Researcher: What is the target, and what are the two chains?

Modeller: It is a DUF1844 domain-containing protein from an unclassified *Desulfuromonas*, and the binder is a nanobody of 118 residues. Both are numbered straight along the chains shown, not by an antibody scheme.

Researcher: Here are the sequences to work from.
Target: MRISDRYRMVFDAISGHLARMRQAEQEKTAGVLDCIANAVSELRAQLETVGEIPQIKLEQRLAPILLSVHALLDRARVLLEADGCNDDAAAIWELEQQIYRLLNDL
Starting nanobody: QVQLQESGGGLVQAGGSLRLSCAGSGRTSSIFLVAWFRQAPGKEREFVSSILRRSGLIVYRDSVKGRFTIARDNAANAVYLQMNSLKPEDTAVYYCAALDRETRSFYWGQGTQVTVSS

In silico complex, binder last:
């Protein structure tokens, strides 16, 4: 599977999770939804052009984005754990693992 | 688990320089990369620079390219961030973070304050 396809899959997974959290209509820790929304926004900035990145440039172009996304998701997970929202925190952890695997394969 | 300690922050005038240090201790053999992040008041934490442990590949946020230099000293088990031509917008708490290959988690230092006055 190409890196660009995996990038789009990660974007879809994180975007989908954000949508599900918003639909839950429960008050969350301030900043959780903002962290995840910012992560989606970071990924979206490269989304349409990720398939055009030459193989030799992938790490240079994608690592800053993926590292920023990982940090934002990790902050969201920590906030969720602090509020006792352990199911949501575990879901964010799984999304962080997808980011890590993509980083490791660049 | 790895433990990280930042140092070298402070107050500096615009155009000045600072050098931040990130000293690592504990289990460091599985560290995939070390990164610097920063967080200004009212903003989310943002990526600044990273260096891969094995290859030494370096990545910078575009806004700091040419002004900041990341380097490592494997003998001292440390990573440095040389910050030149500092601007007021560089004012932030700077965090060192290590991404562990085995746990697949970031481990964070406590941060060091950098304040750039005009």
């Amino acid at each position: 599977m190409r890196i660009s396809d995996r990038y789009r899959m990660v974007f879809d997974a994180i975007s989908g999770h954000l949508a599900r959290m918003r639909q839950a209509e429960q008050e969350k820790t301030a900043g959780v939804l903002d962290c995840i929304a910012n992560a989606v926004s970071e990924l979206r900035a490269q989304l349409e052009t990720v398939g055009e990145i030459p193989q030799i440039k992938l790490e240079q172009r994608l690592a800053p984005i993926l590292l920023s996304v990982h940090a934002l998701l990790d902050r969201a997970r920590v906030l969720l754990e602090a509020d006792g929202c352990n199911d949501d925190a575990a879901a964010i952890w799984e999304l962080e693992q997808q980011i890590y695997r993509l980083l490791n394969d660049l | 688990q790895v433990q990280l300690q930042e140092s070298g922050g402070g107050l500096v005038q615009a155009g000045g320089s600072l050098r931040l240090s990130c000293a690592g201790s504990g289990r460091t053999s599985s560290i995939f990369l070390v990164a610097w992040f920063r967080q200004a008041p009212g903003k989310e934490r943002e990526f600044v620079s990273s260096i891969l442990r094995r290859s030494g590949l370096i990545v910078y946020r575009d806004s700091v390219k040419g002004r900041f230099t990341i380097a490592r000293d494997n003998a001292a088990n440390a990573v440095y961030l040389q910050m030149n031509s500092l601007k007021p917008e560089d004012t932030a708490v700077y965090y060192c973070a290590a991404l562990d290959r085995e746990t697949r988690s970031f481990y964070w230092g406590q941060g060091t304050q950098v304040t750039v006055s005009s």

Researcher: What does the binding site look like?

Modeller: It is a helical surface with mixed chemistry. Target residues A63, P64, L67 and A71 offer a greasy strip, E59 and D74 bring negative charge, and W93, Y100, L103 and N104 form another side. In the starting model, binder F37, F47 and F106 cover the greasy strip, while F32, L99 and R104 reach towards Y100 and its neighbours.

Researcher: How far can these descriptions be trusted?

Modeller: They are all computed: a structure prediction model supplies the poses, and its scoring of the interface decides whether a substitution counts as better or worse. Nothing here is a laboratory measurement.

Researcher: Begin with CDR1. What does F32N do?

Modeller: It ranks lower than the starting design, which remains the current lead. F32 rests against target L103 and N104. With N32 the model doesn't settle on a trustworthy pose, so no new contacts can be read. Probably the small polar side chain can't replace the aromatic surface lost beside L103.

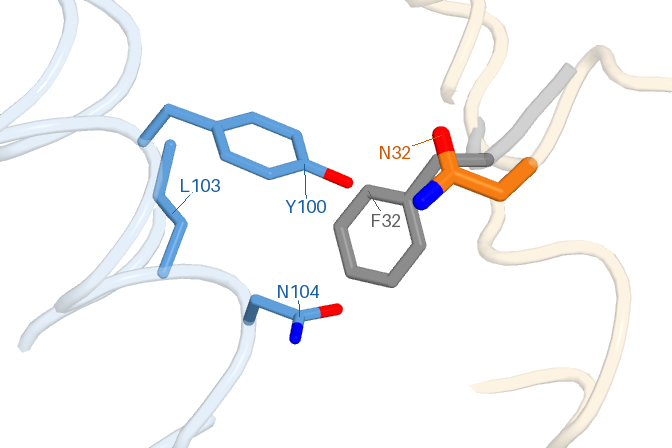
Close-up of F32N, old side chain gray, new one orange, and target residues Y100, L103 and N104 blue. Throughout, dashed lines are the polar contacts of just the one model drawn; the discussion ignores those that don't recur across predictions.

Researcher: Next is CDR3, with F106E.

Modeller: That is predicted to bind worse, and the lead is unchanged. F106 covers target L67 and H70, but the pose with E106 is too uncertain to interpret. A likely reason is that a charged side chain suits greasy L67 poorly, with acidic D74 also in the neighbourhood.

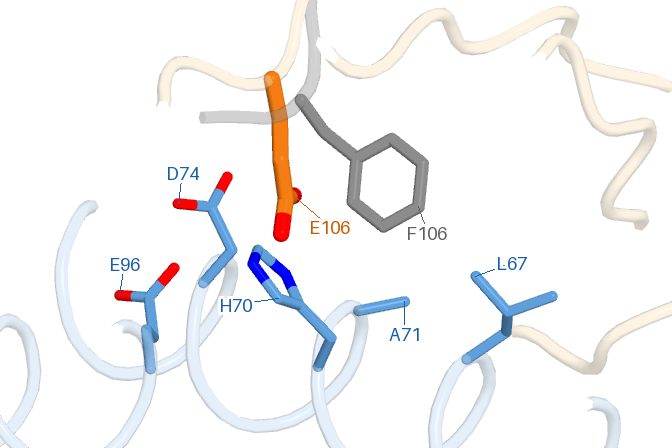
Close-up of F106E with target residues L67, H70, A71, D74 and E96.

Researcher: In CDR2, what about L52N?

Modeller: This one ranks far higher and becomes the current lead. L52 only grazes target E59, whereas N52 hydrogen-bonds to it. Nearby, S55 also gains a hydrogen bond to E59, and R54 gains one to the backbone of N104. The inference is that a polar side chain suits acidic E59 better than leucine does.

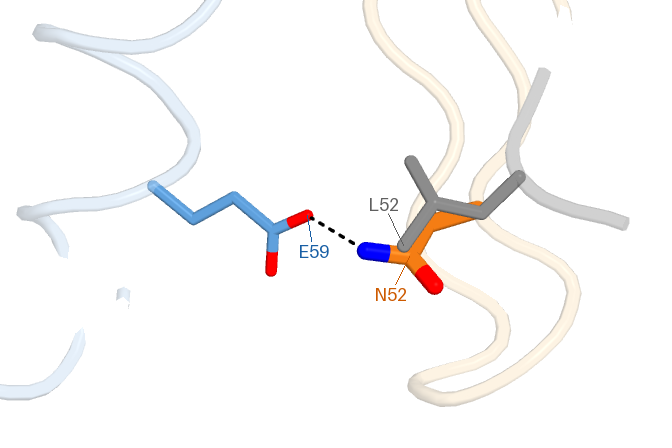
Close-up of L52N with target residue E59.

Researcher: Back to position 106, now with F106W on that lead.

Modeller: There is no real change in rank, so F106 stays. W106 keeps L67 and H70, extends to A71 and D74, and adds hydrogen bonds to H70 and, through its own backbone, to D74. But the N52 bond to E59 disappears and F37 loses L67 and S68. Those losses may offset the larger aromatic contact.

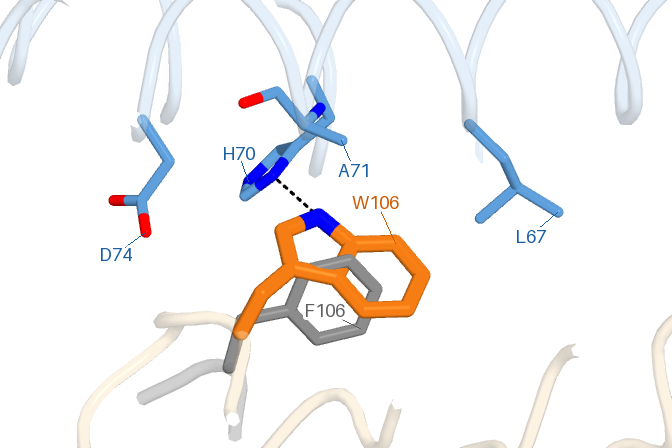
Close-up of F106W with target residues L67, H70, A71 and D74.

Researcher: R54 now holds N104. What happens with R54Q?

Modeller: The variant is predicted to bind worse and isn't carried forward. R54, in CDR2, hydrogen-bonds to both the side chain and the backbone of target N104; Q54 keeps no lasting contact with the target. Glutamine is polar too, but shorter, so reach is a plausible explanation.

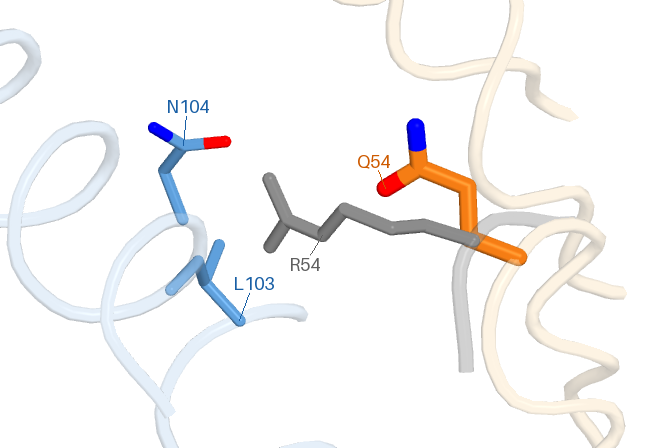
Close-up of R54Q with target residues L103 and N104.

Researcher: And its neighbour, S55G?

Modeller: Rank falls heavily, and the lead keeps S55. Serine's hydrogen bond to target E59 goes, as expected when glycine has no side chain to offer. N52 loses its bond to E59 as well, and F32 comes away from Y100, so the damage spreads beyond one residue.

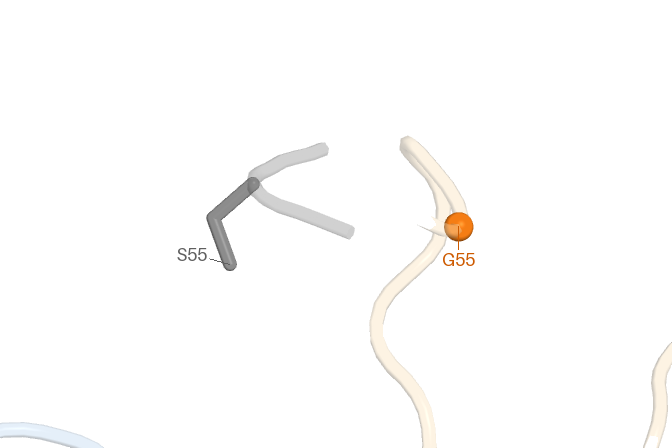
Close-up of S55G, with no target residue close enough to be drawn.

Researcher: Would another small polar residue serve at position 52, as in N52T?

Modeller: It ranks far lower than the current lead, so N52 stays. T52 makes no stable contact with the target, and the hydrogen bond to E59 is gone. R54 also loses its bond to the N104 side chain. Threonine is polar but shorter than asparagine, which may leave it short of E59.

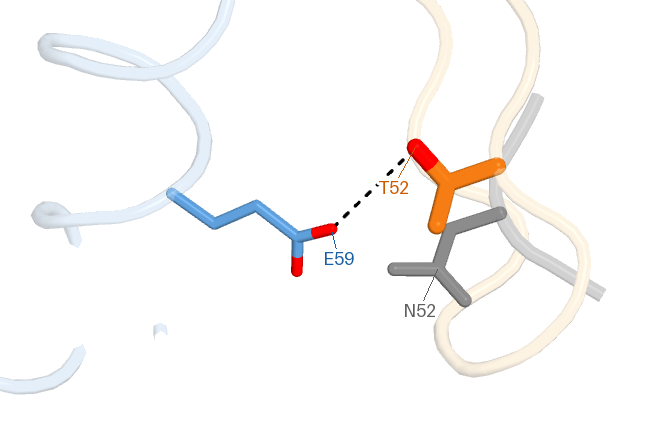
Close-up of N52T with target residue E59.

Researcher: What does D100I do in CDR3?

Modeller: Very little: it ranks level with the lead, which keeps D100. Either residue merely brushes target Y100. Around it, R104 gains contact with Q97 and a backbone hydrogen bond to H70, while S55 loses its bond to E59. With so slight a contact at position 100, a small effect is unsurprising.

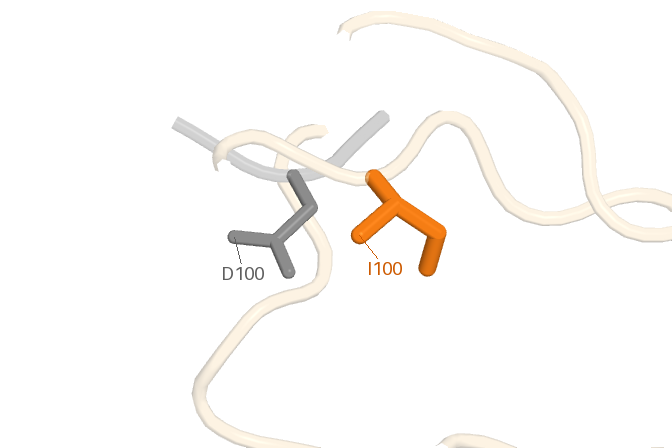
Close-up of D100I, with no target residue close enough to be drawn.

Researcher: Next in CDR2, I58R.

Modeller: I58R is predicted to bind better and becomes the current lead. Yet neither I58 nor R58 has a lasting contact with the target in these models. The only listed gain is F37 touching A71, so the contacts don't really explain the improvement.

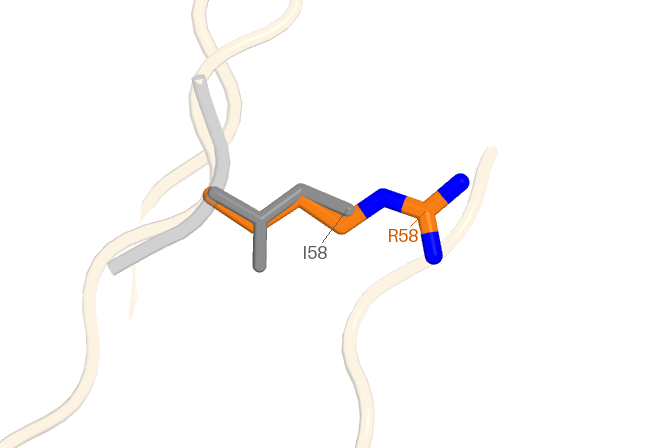
Close-up of I58R, with no target residue close enough to be drawn.

Researcher: With R58 in place, how does N52K compare?

Modeller: It comes out about even, so the lead retains N52. K52 exchanges the hydrogen bond for a salt bridge with target E59, a natural match of opposite charges. V59 also gains Q60 and A63, but F32 loses N104 and R54 loses its bond to the N104 backbone. Gains and losses may roughly cancel.

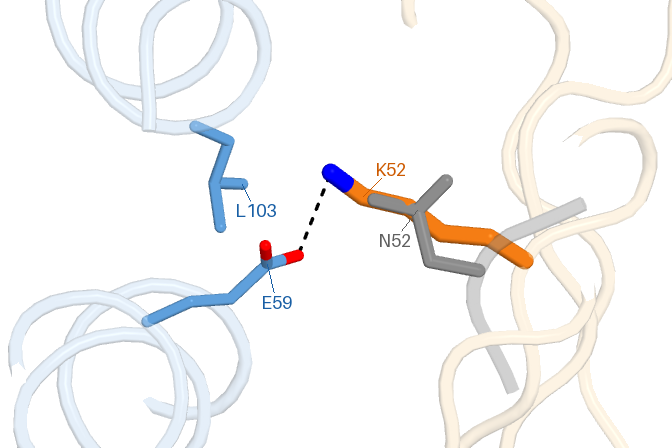
Close-up of N52K with target residues E59 and L103.

Researcher: What about an aromatic there, N52Y?

Modeller: That ranks far lower, and N52 remains. The model gives no dependable placement for Y52, so its contacts can't be described. What is at stake is N52's hydrogen bond and close contact with E59; tyrosine's bulk may be hard to fit there.

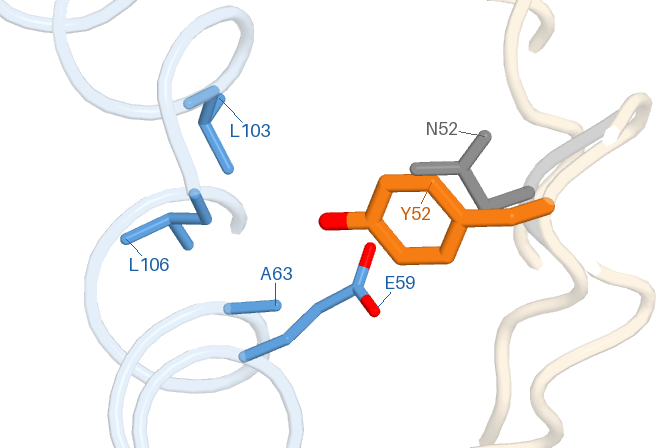
Close-up of N52Y with target residues E59, A63, L103 and L106.

Researcher: Does trimming a greasy side chain matter, as in L57V?

Modeller: Hardly: the two rank about the same, and the lead keeps L57. In CDR2, L57 touches target E59 and Q60; V57 keeps E59 only, while neighbouring V59 picks up Q60. Valine is smaller but still greasy, which probably explains the tolerance.

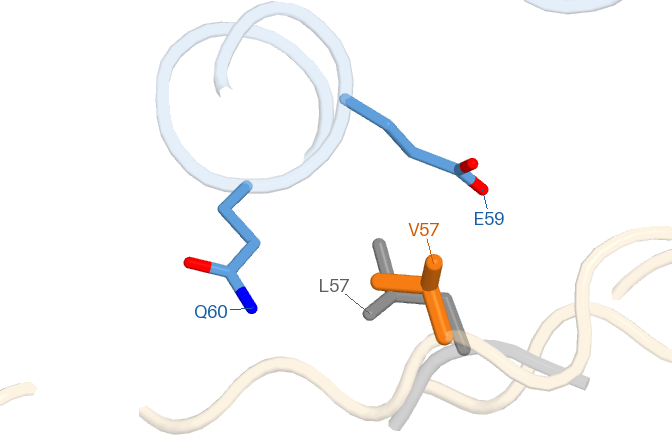
Close-up of L57V with target residues E59 and Q60.

Researcher: Now a triple substitution, N52H + R101V + R104W.

Modeller: Together they rank far lower, and none is carried forward. The lead has N52 bonded to E59, binder R101 skimming target Y100, and R104 lying against Y100. None of the three new side chains is placed reliably, and nothing here separates their effects, so the blame can't be assigned.

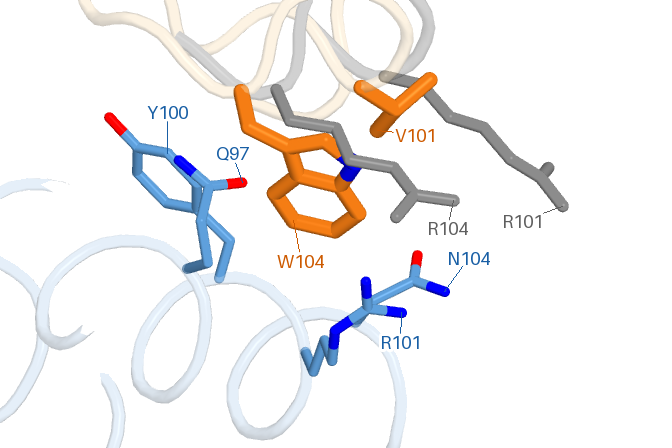
Close-up of R101V and R104W from the triple substitution, with target residues Q97, Y100, R101 and N104.

Researcher: Return to position 54 with R54S.

Modeller: R54S is predicted to bind worse, as R54Q was, and R54 stays in the lead. Its hydrogen bonds to the side chain and backbone of target N104 vanish, and S54 finds no lasting partner. Serine, like glutamine, is shorter than arginine, so lost reach remains the likely reason.

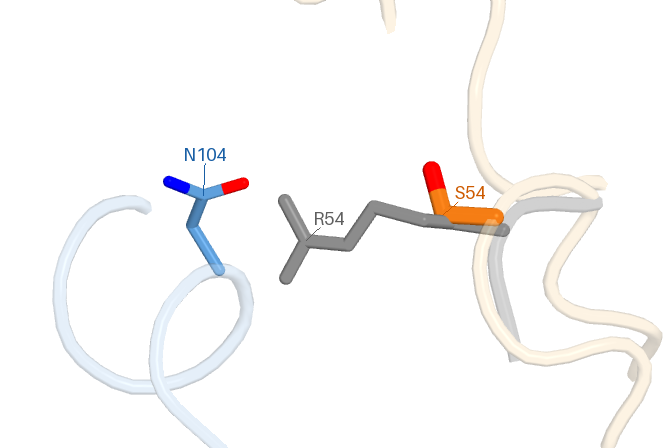
Close-up of R54S with target residue N104.

Researcher: What if N52K + R53S + F106W go in together?

Modeller: The combination ranks higher and becomes the current lead. K52 forms a salt bridge with E59. W106 spans L67, H70, A71 and D74, with hydrogen bonds to H70 and, from its backbone, to D74. Position 53 has no lasting target contact before or after. R54 does lose its bond to the N104 backbone. N52K and F106W each ranked level in earlier leads, and R53S was never tried alone, so the gain belongs to the set.

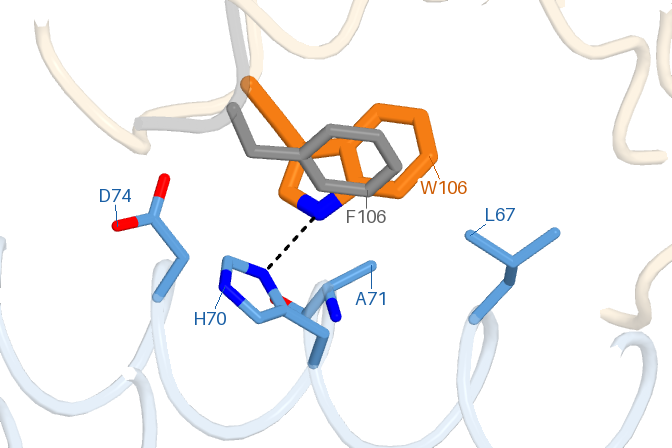
Close-up of F106W from the triple substitution, with target residues L67, H70, A71 and D74.

Researcher: On this lead, what does R104E do?

Modeller: It ranks lower, leaving R104 in place. R104, in CDR3, touches target W93, Q97 and Y100 and hydrogen-bonds to Q97. E104 still touches W93 and Y100 but loses Q97. The reversed charge may also be unwelcome with acidic E96 close by.

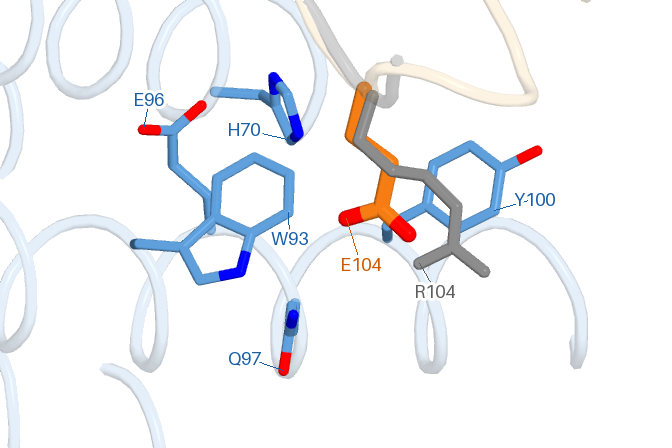
Close-up of R104E with target residues H70, W93, E96, Q97 and Y100.

Researcher: And S50R, at the start of CDR2?

Modeller: It makes no clear difference, so the lead is unchanged. S50 just grazes target L67; R50 lies against L67 and forms a salt bridge with E59. However, L57 loses E59 and E44 loses N38. K52 already pairs with E59 in the lead, so a second positive charge may add little.

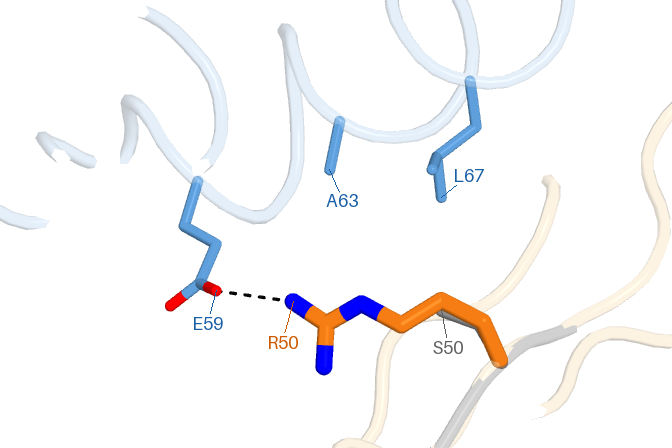
Close-up of S50R with target residues E59, A63 and L67.

Researcher: Which design stands as the overall best?

Modeller: The lead carrying L52K, R53S, I58R and F106W relative to the start. It ranks far higher than the starting design, and its modelled interface is confident.
Final nanobody: QVQLQESGGGLVQAGGSLRLSCAGSGRTSSIFLVAWFRQAPGKEREFVSSIKSRSGLRVYRDSVKGRFTIARDNAANAVYLQMNSLKPEDTAVYYCAALDRETRSWYWGQGTQVTVSS

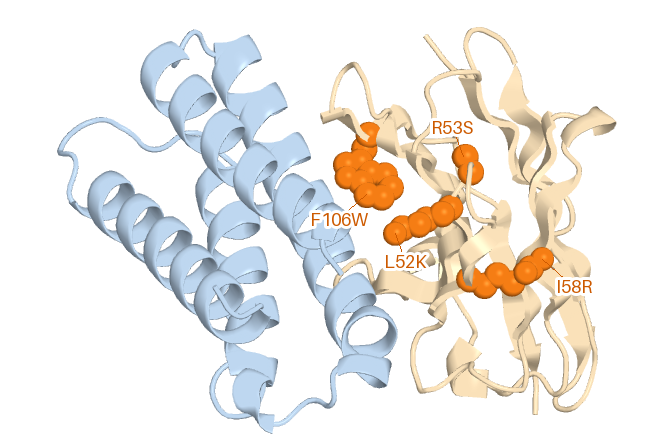
The whole final complex, target pale blue and binder pale orange, with side chains that differ from the start as orange spheres.

Researcher: So what does this target want from a binder?

Modeller: The predictions favor a broad aromatic and greasy face over target P64, L67 and A71, built from F37, F47 and position 106. Phenylalanine or tryptophan serves at 106; glutamate is disfavored. At 32, keep the aromatic near Y100 and L103 rather than asparagine.

Facing E59, position 52 favors asparagine or lysine over leucine, threonine or tyrosine; histidine was seen only within a losing set. Keep S55, since glycine there ranks far lower. R54 is favored over glutamine or serine while N52 is present, though its N104 backbone bond is absent once K52 comes in, so its value in the final design is less certain.

At 104, arginine suits Q97 and Y100 better than glutamate does; tryptophan remains unresolved. R58 is favored without a clear contact-based reason. Positions 50, 57 and 100 tolerate the substitutions tried. The broader caution is that a new contact doesn't guarantee a better rank, because neighbouring contacts often shift in exchange.